Recognition of an L-dopachrome isomerase by an antibody Fv

The target is an L-dopachrome isomerase from a protostome, or possibly one domain of that protein.

Target sequence: MPTFVVNTNLPKDKIPPDFLQQTSAFLAKQLEKPEFYVVVRVNPDQMMITAGTNEPCAIVELHNITDGAKNKENAEAITNFIESTLAIPKSRFYVIFTNLRREDIAFQGKTFA

The site has two adjoining parts. One runs from the helical Ala28 and Lys29 through a loop bearing Lys33 and Pro34 to Glu35, Phe36 and Tyr37. The other comprises the C-terminal loop, from Phe107 to Ala113, together with Met1, Ile65 and Arg102.

Starting Fv: VH: DVQLKQSGPGLVQPSQSLSITCTVSGFSLASNYMHWVRQSPGKGLEWLGVIEASGSEFYNAAFISRLTISKDNSKSQVFFKMNSLQANDTGIYYCGRNPNDSLPIYWGQGTSVTVSS VL: DIQMTQTTSSLSASLGDRVTISCRASQDVIKKVNWYQQKPDGTVKLLIYYADDLDSGVPSRFSGSGSGTDYSLTISNLEQEDIATYFCQQIDSYPFTFGGGTKLEIK

Predicted structure:
Amino acid sequence: MPTFVVNTNLPKDKIPPDFLQQTSAFLAKQLEKPEFYVVVRVNPDQMMITAGTNEPCAIVELHNITDGAKNKENAEAITNFIESTLAIPKSRFYVIFTNLRREDIAFQGKTFA
Amino acid sequence: DVQLKQSGPGLVQPSQSLSITCTVSGFSLASNYMHWVRQSPGKGLEWLGVIEASGSEFYNAAFISRLTISKDNSKSQVFFKMNSLQANDTGIYYCGRNPNDSLPIYWGQGTSVTVSS
Amino acid sequence: DIQMTQTTSSLSASLGDRVTISCRASQDVIKKVNWYQQKPDGTVKLLIYYADDLDSGVPSRFSGSGSGTDYSLTISNLEQEDIATYFCQQIDSYPFTFGGGTKLEIK
Repeated sequence: MPTFVVNTNLPKDKIPPDFLQQTSAFLAKQLEKPEFYVVVRVNPDQMMITAGTNEPCAIVELHNITDGAKNKENAEAITNFIESTLAIPKSRFYVIFTNLRREDIAFQGKTFA
Repeated sequence: DVQLKQSGPGLVQPSQSLSITCTVSGFSLASNYMHWVRQSPGKGLEWLGVIEASGSEFYNAAFISRLTISKDNSKSQVFFKMNSLQANDTGIYYCGRNPNDSLPIYWGQGTSVTVSS
Repeated sequence: DIQMTQTTSSLSASLGDRVTISCRASQDVIKKVNWYQQKPDGTVKLLIYYADDLDSGVPSRFSGSGSGTDYSLTISNLEQEDIATYFCQQIDSYPFTFGGGTKLEIK
């Protein structure tokens, strides 16, 4: 159930063709979770501005049931991954962690509460 | 009709390799996860590893140096190979199927393996 | 690795009893727990998945419950065929570790 979303002003053709697969596998390894639980979405071609310019930028989100204890470690790994795969400088995107409560996410008609 | 059938030798000499084939029917390996588990008198049930639908492999750290899991989707076969067996590797080895929802795991019949000391 | 603990290794009960078998995880596994029945002949059957979902064809006298780190399997109206060893397994994180098992006997 880790859900990962990338919003970027990069054109679609600048997203590596295997980006979804690479990112899914990366997160499964980084989070030590079965890849089955991983969802990845990328939204290219977004109208975005960072630090007053339209140069390549992103908003990166990780939603997961966690206490946030690993966010610092995961922030470094995710930041390096995004910079290396999308060629967006580290200074031009934020990584937002949403530490979901068990009642905030459902699967097969049931929450995790 | 879903089936998991295991084949392989039941008696292995020390330091030899164990090979087990899990032949499946009624589902596609391209959309299912296949696990390996063993049961031994000394350590009970141990999860050994998985080959995921995508072909990605994860191993129990205690076995990663000597265990290989692979598959052939077109033959509906999953292969288990473990090297350098010793007496404490004696036990029952199971393949297990994880359907698309990955929560249920359904086990094969098991392969009894004896390693003479 | 997530440790799964079944503190009761053996349990004696009478036919018709209500029996509860406990399993504790070393960390929150978010209801990602399977329960298995192993008959004396070694065959293993899934009973419960996702902590409380009954697998198809399993009698309704079996039920599961729990959240966080504490999980249980309940057998109501115990029958002779329920003589088996019961295992929990977490399926949250690799490696998918098992409890030590609880052997159920008729007294």

The prefixes H: and L: mark the binder's heavy and light chains, and unprefixed residues belong to the target. Numbering is sequential along each chain and follows no antibody scheme. Each variant is built on, and compared with, the best design so far, called the reference. All structures and binding effects here are computed, not measured.

1. H:Ser102Ile, in CDR-H3, leaves the ranking essentially unchanged. The serine only grazes Phe36, and the isoleucine makes no lasting contact with the target, so its added hydrophobic surface appears to go unused. H:Asn98 comes to rest against Phe36, without evident benefit. The starting design remains the reference.

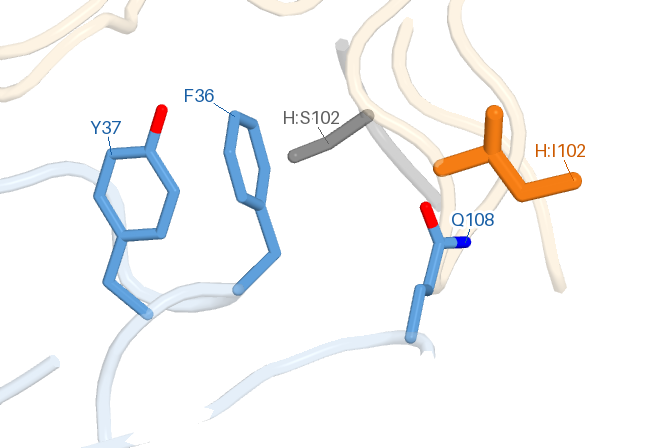
H:Ser102Ile near Phe36, Tyr37 and Gln108, with the old side chain in gray, the new one in orange and target residues in blue. In every panel, a dashed line is a polar contact in that particular model; a bond that most other predictions lack is treated as absent in the text.

2. With H:Phe58Trp and L:Lys31Val, the modelled interaction gets stronger. In CDR-H2, the phenylalanine lies against Lys29, while the larger indole also covers Ala28. In CDR-L1, valine keeps the lysine's contact with Phe112 without bringing a charge to that aromatic ring. Either mutation could be responsible, and both are carried forward.

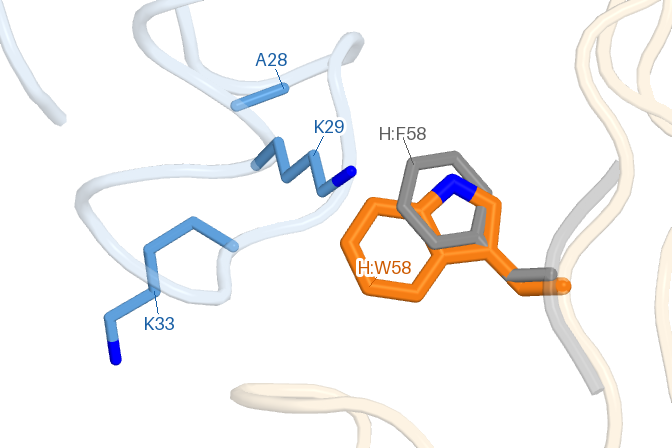
H:Phe58Trp beside Ala28, Lys29 and Lys33.

3. H:Asn98Gln with L:Lys32Val ranks far better. In CDR-H3, the longer glutamine reaches Phe36, which the asparagine does not steadily touch. L:Lys32 lies against Met1 and Tyr37 but also near the like charge of Lys33; valine removes that likely repulsion and settles on Phe112. Around it, L:Tyr50 gains a hydrogen bond to the Phe107 backbone, L:Asp28 packs against Arg102, and L:Ile30 trades Ile65 for Met1, although L:Ser93 loses its hydrogen bond to Lys33. The credit cannot be divided between the mutations, and the pair becomes the reference.

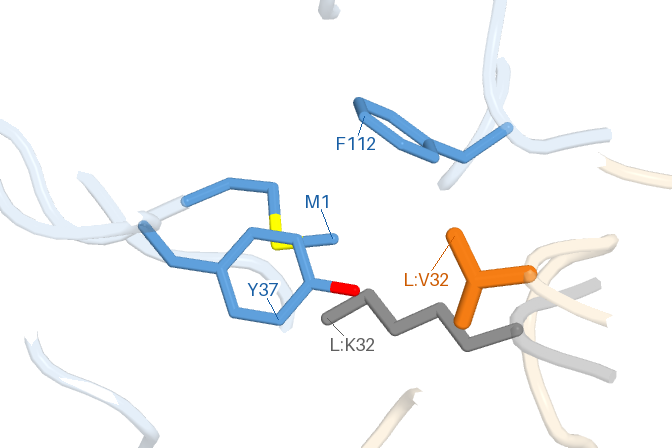
L:Lys32Val among Met1, Tyr37 and Phe112.

4. L:Tyr94Leu, in CDR-L3, gives a much poorer predicted binder. The tyrosine rests on Pro34, a favorable pairing of aromatic and proline rings, whereas leucine hardly reaches it. CDR-H2 also loses the hydrogen bonds from H:Glu52 and H:Ser54 to Glu35 and from the H:Glu57 backbone to Lys29. Since this is a lone mutation, the tyrosine probably helps seat the neighboring heavy-chain loop as well. It is retained.

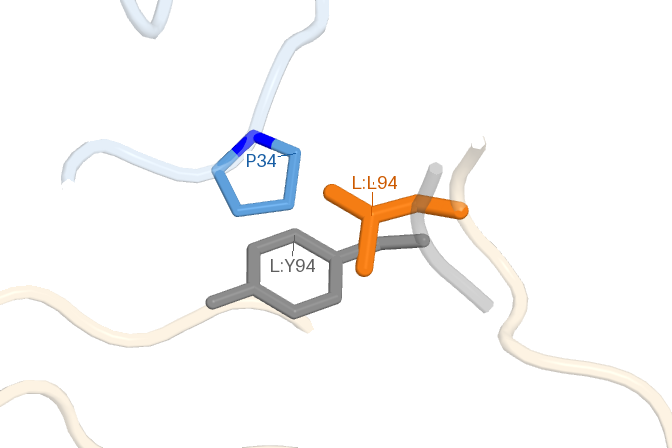
L:Tyr94Leu next to Pro34.

5. The pair L:Asp53Glu and L:Ile91Tyr underperforms in silico. Glutamate preserves the CDR-L2 salt bridge to Lys110, and tyrosine preserves the CDR-L3 main-chain hydrogen bond to Tyr37. Elsewhere, L:Tyr50 slips off Phe107 and L:Asp28 stops packing against Arg102, while H:Asp101 gains a backbone hydrogen bond to Gln108 and L:Ile30 regains Ile65. These mixed shifts offer no clear explanation, and neither mutation is kept.

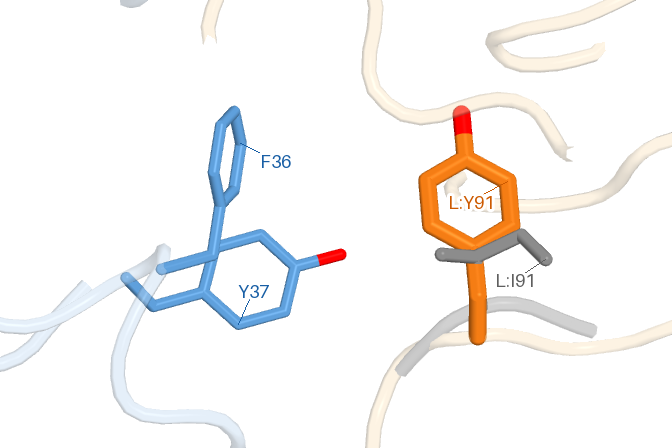
L:Ile91Tyr beside Phe36 and Tyr37.

6. H:Leu103Ser with L:Asp53Asn ranks worse. The CDR-H3 leucine lies against Phe36 and Tyr37, a hydrophobic surface that the small, polar serine scarcely touches. Asparagine reduces the salt bridge with Lys110 to a hydrogen bond, and L:Tyr50 loses its hydrogen bonds to Phe107 and Lys110. New packing of H:Glu52 on Glu35 evidently does not compensate, so the reference stands.

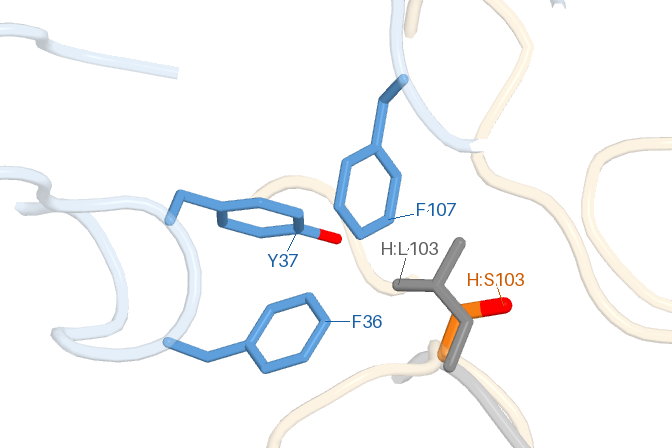
H:Leu103Ser facing Phe36, Tyr37 and Phe107.

7. H:Glu57Ile makes no appreciable difference to predicted binding. The glutamate hydrogen-bonds to Lys29 through its backbone, while the isoleucine only brushes that residue. Neither this bond nor the acidic side chain seems to matter much, and the mutation is not adopted.

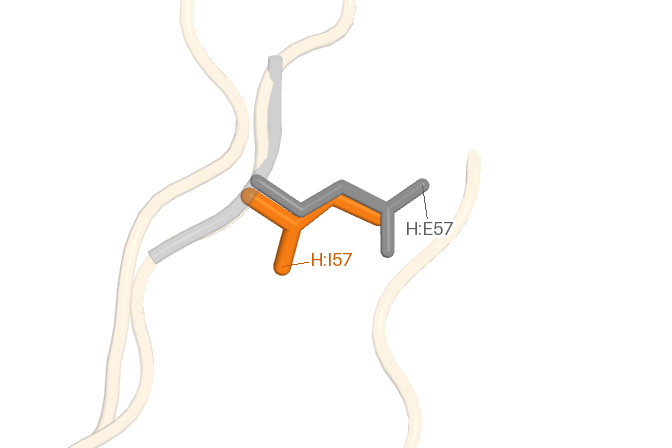
H:Glu57Ile, with no target residue close enough to be drawn.

8. When L:Val31Asp is combined with L:Val32Phe, the modelled interaction gets much weaker. Aspartate gives up the valine's contact with Phe112. Phenylalanine keeps Phe112 and adds Met1, Tyr37 and Phe107, but L:Tyr50 loses hydrogen bonds to the backbone of Phe107 and Lys110. The ring may crowd this corner, or the carboxylate may suit the nonpolar surface poorly. Both valines stay.

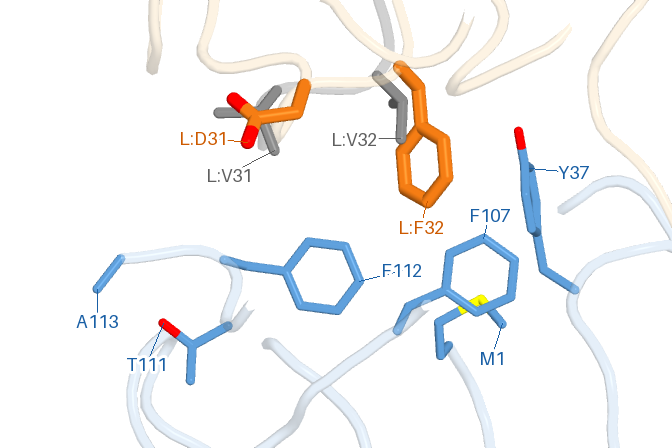
L:Val32Phe and L:Val31Asp with Met1, Tyr37, Phe107 and Phe112.

9. H:Trp58Tyr and L:Asp28Gln together rank far worse. In the reference, the tryptophan spans Ala28, Lys29 and Glu32; tyrosine merely skims Ala28 and Lys29, and the adjacent H:Glu57 loses its backbone hydrogen bond. In CDR-L1, glutamine still meets Arg102, but with a hydrogen bond in place of a salt bridge. New contacts of L:Ile30 with Tyr37 and L:Val31 with Ala113 do not appear to offset the lost surface and charge pairing. The variant is dropped.

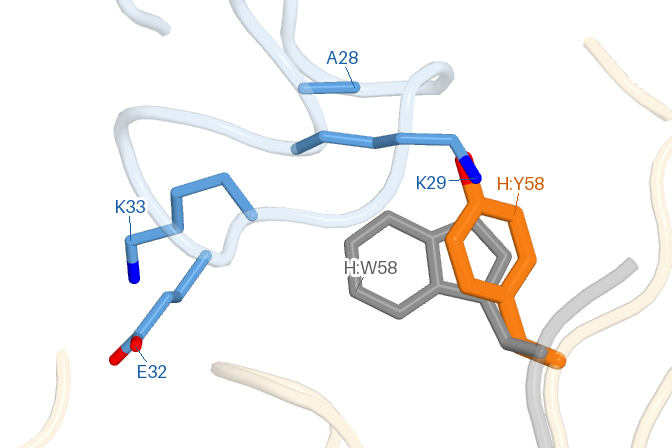
H:Trp58Tyr beside Ala28, Lys29, Glu32 and Lys33.

10. The variant carrying H:Leu103Arg and L:Tyr94Gly underperforms badly in silico. It removes both the leucine on Phe36 and Tyr37 and the ring on Pro34. The model cannot place the complex reliably, so no new contacts can be described. Variants 4 and 6 suggest that both positions may contribute, and the reference is unchanged.

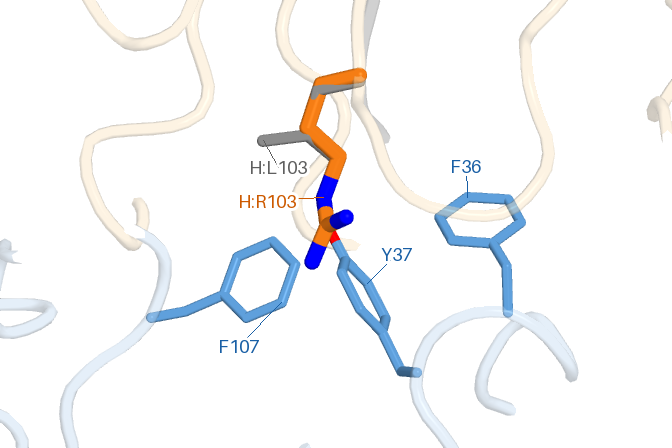
H:Leu103Arg with Phe36, Tyr37 and Phe107.

11. H:Pro104Lys, in CDR-H3, yields a better predicted binder. Neither residue holds a contact with the target, so the effect seems indirect. H:Asp101 gains a backbone hydrogen bond to Gln108, H:Trp58 extends onto Lys33, and H:Glu52 packs against Glu35. Releasing the proline's backbone constraint may let the loop settle differently, though the contacts do not establish this. This variant is the new reference.

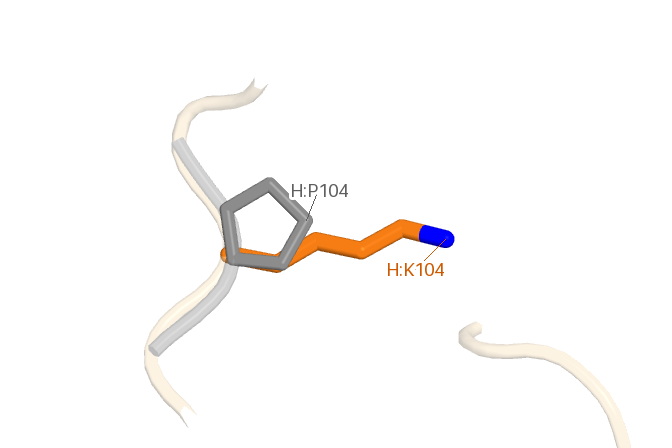
H:Pro104Lys, with no target residue within drawing range.

12. H:Trp58Phe with H:Asn100Asp ranks far worse. Phenylalanine retains Lys29 but gives up the indole's contacts with Ala28, Glu32 and Lys33. Position 100 in CDR-H3 only grazes Phe36 as either residue. The smaller ring is the visible loss, in line with variants 2 and 9, but the added negative charge may also cost something. Neither mutation is carried forward.

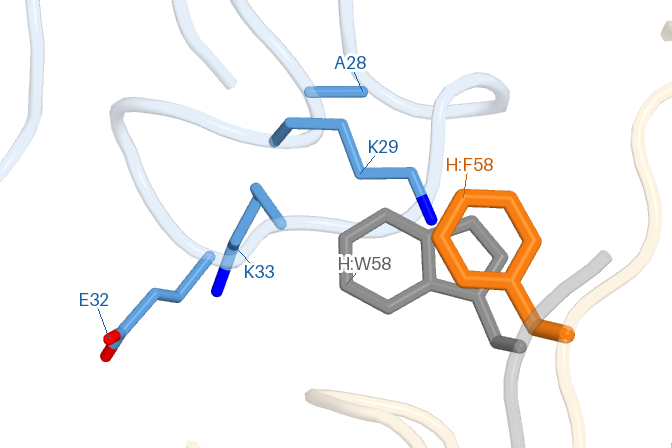
H:Trp58Phe alongside Ala28, Lys29, Glu32 and Lys33.

13. With H:Ser54Glu and L:Val31Asn, predicted binding weakens sharply. The CDR-H2 serine hydrogen-bonds to Glu35; glutamate, plausibly repelled by it, makes no stable contact. Asparagine exchanges packing on Phe112 for hydrogen bonds to the backbone of Phe112 and Ala113, and L:Tyr50 picks up Gln108. Meanwhile CDR-H2 loosens, as H:Glu52, H:Glu57 and H:Trp58 lose contacts with Glu35, Lys29 and Glu32, respectively. The reference is kept.

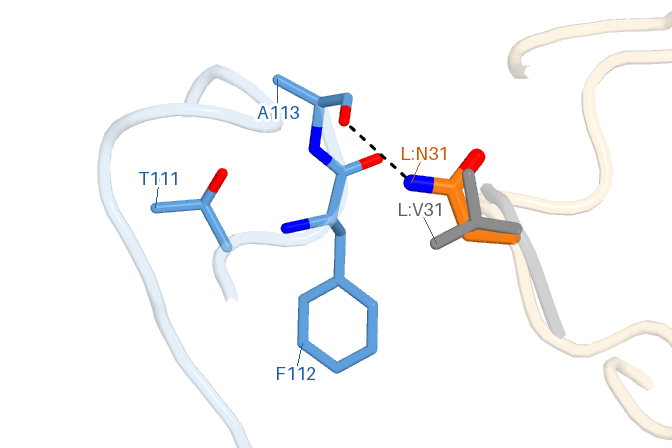
L:Val31Asn near Thr111, Phe112 and Ala113.

14. H:Asp101Ser and L:Tyr50Ala make a far poorer predicted binder. The CDR-L2 tyrosine lies against Phe107, Lys110 and Phe112 and hydrogen-bonds to the target's main chain; alanine keeps only the bond from its own backbone to Lys110. Serine loses the hydrogen bond to Gln108, so both mutations loosen the hold on the C-terminal loop. H:Gln98 and L:Phe96 move onto Phe36 as H:Leu103 leaves it, and the packing of H:Glu52 on Glu35 and H:Trp58 on Lys33 disappears. The pair is set aside.

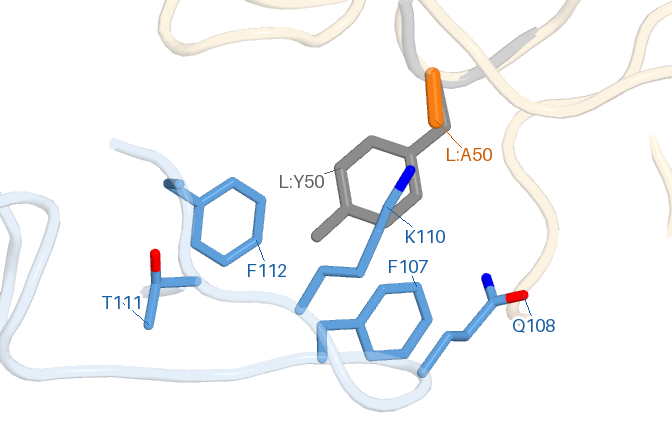
L:Tyr50Ala facing Phe107, Gln108, Lys110 and Phe112.

15. The combination of H:Tyr33Trp and L:Asp52Ile ranks much worse. In CDR-H1, tyrosine both packs against Phe36 and hydrogen-bonds to its backbone. Tryptophan spreads over Pro34, Glu35 and Phe36 without that bond, while H:Glu52 loses its hold on Glu35 and H:Trp58 leaves Lys33. In CDR-L2, isoleucine touches Lys110 but cannot replace the salt bridge. Extra nonpolar contact seems a poor exchange for these polar pairings, and both original residues remain.

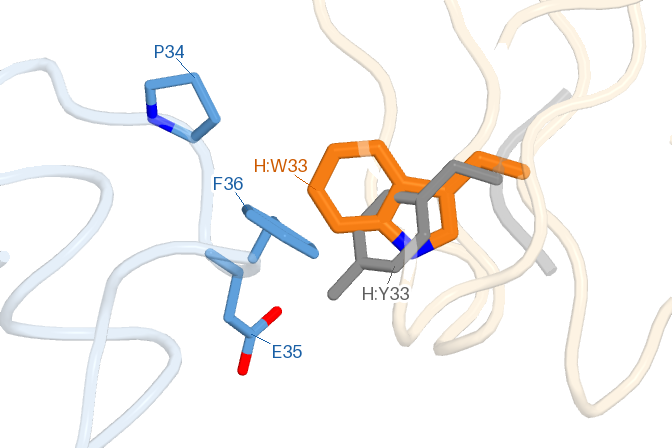
H:Tyr33Trp against Pro34, Glu35 and Phe36.

16. H:Ser54Tyr with L:Val31Trp greatly weakens the modelled interaction. Each bulky ring finds a different partner: tyrosine rests on Gln21 instead of bonding to Glu35, and tryptophan lies on Lys110 instead of Phe112. L:Tyr50 gains Gln108, but H:Asp101 loses its bond to that residue, H:Leu103 leaves Phe107, and H:Glu52 no longer packs on Glu35. One or both rings may be too large for the original fit, and neither is kept.

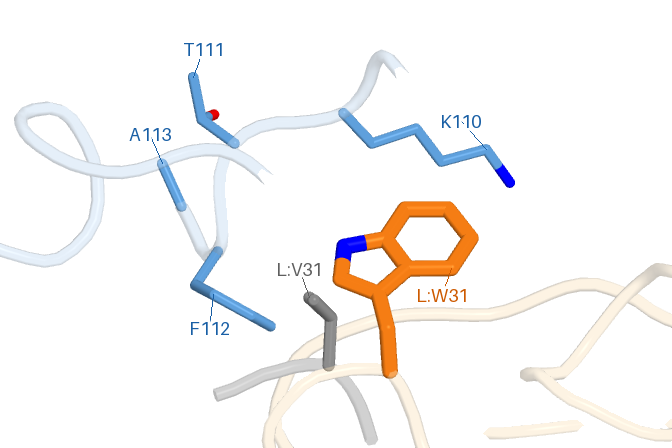
L:Val31Trp near Lys110, Thr111, Phe112 and Ala113.

17. H:Tyr33Met paired with H:Asp101Asn underperforms in silico. Methionine still packs against Phe36 but has no hydroxyl to bond to its backbone. Asparagine preserves the main-chain bond to Gln108, and H:Ser56 gains a hydrogen bond to Glu35. The missing bond to Phe36, also absent in variant 15, is a plausible cause, although the charge lost at position 101 may contribute. The reference stands.

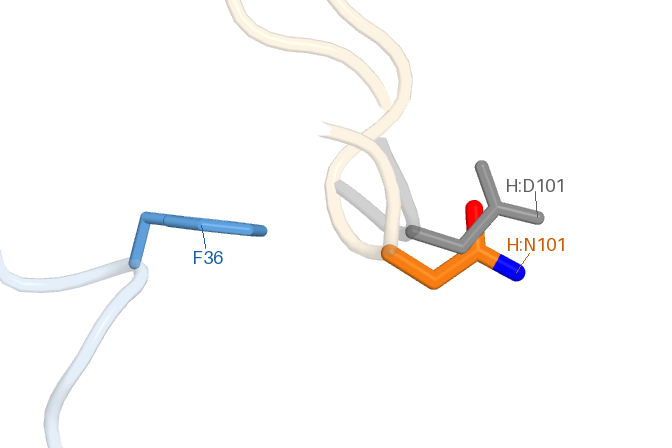
H:Asp101Asn near Phe36.

The best design overall is variant 11, which carries H:Phe58Trp, H:Asn98Gln, H:Pro104Lys, L:Lys31Val and L:Lys32Val. It ranks far better than the starting Fv, and its interface is predicted with confidence.

Final Fv: VH: DVQLKQSGPGLVQPSQSLSITCTVSGFSLASNYMHWVRQSPGKGLEWLGVIEASGSEWYNAAFISRLTISKDNSKSQVFFKMNSLQANDTGIYYCGRQPNDSLKIYWGQGTSVTVSS VL: DIQMTQTTSSLSASLGDRVTISCRASQDVIVVVNWYQQKPDGTVKLLIYYADDLDSGVPSRFSGSGSGTDYSLTISNLEQEDIATYFCQQIDSYPFTFGGGTKLEIK

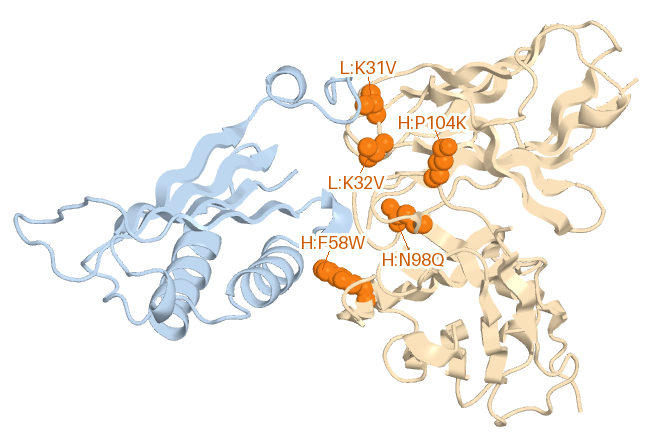
The final complex, with the target in pale blue, the binder in pale orange and the side chains that differ from the start as orange spheres.

The predictions favor a binder that holds both parts of the site. On the first, they favor a broad indole at H:58 over Ala28, Lys29, Glu32 and Lys33, an aromatic ring at L:94 on Pro34, and a small hydrogen-bond donor at H:54 for Glu35. Phe36 appears best served by tyrosine at H:33, which also bonds to its backbone, and by leucine at H:103, which also covers Tyr37 and Phe107.

On the second part, they favor tyrosine at L:50 along the C-terminal loop and compact nonpolar residues at L:31 and L:32 on Phe112. Aspartates at L:28, L:52 and L:53 complement Arg102 and Lys110, as L:Asp92 does Lys33 across the site. Away from direct contact, lysine is preferred to proline at H:104, while H:57 and H:102 tolerate isoleucine without gain.

The predictions argue against shrinking the key rings, neutralizing the salt bridges, placing further like charges beside Lys33 or Glu35, and adding bulk at H:54, L:31 or L:32. Most of these preferences rest on paired mutations, so those at L:94 and H:104, each tested alone, are the most directly supported.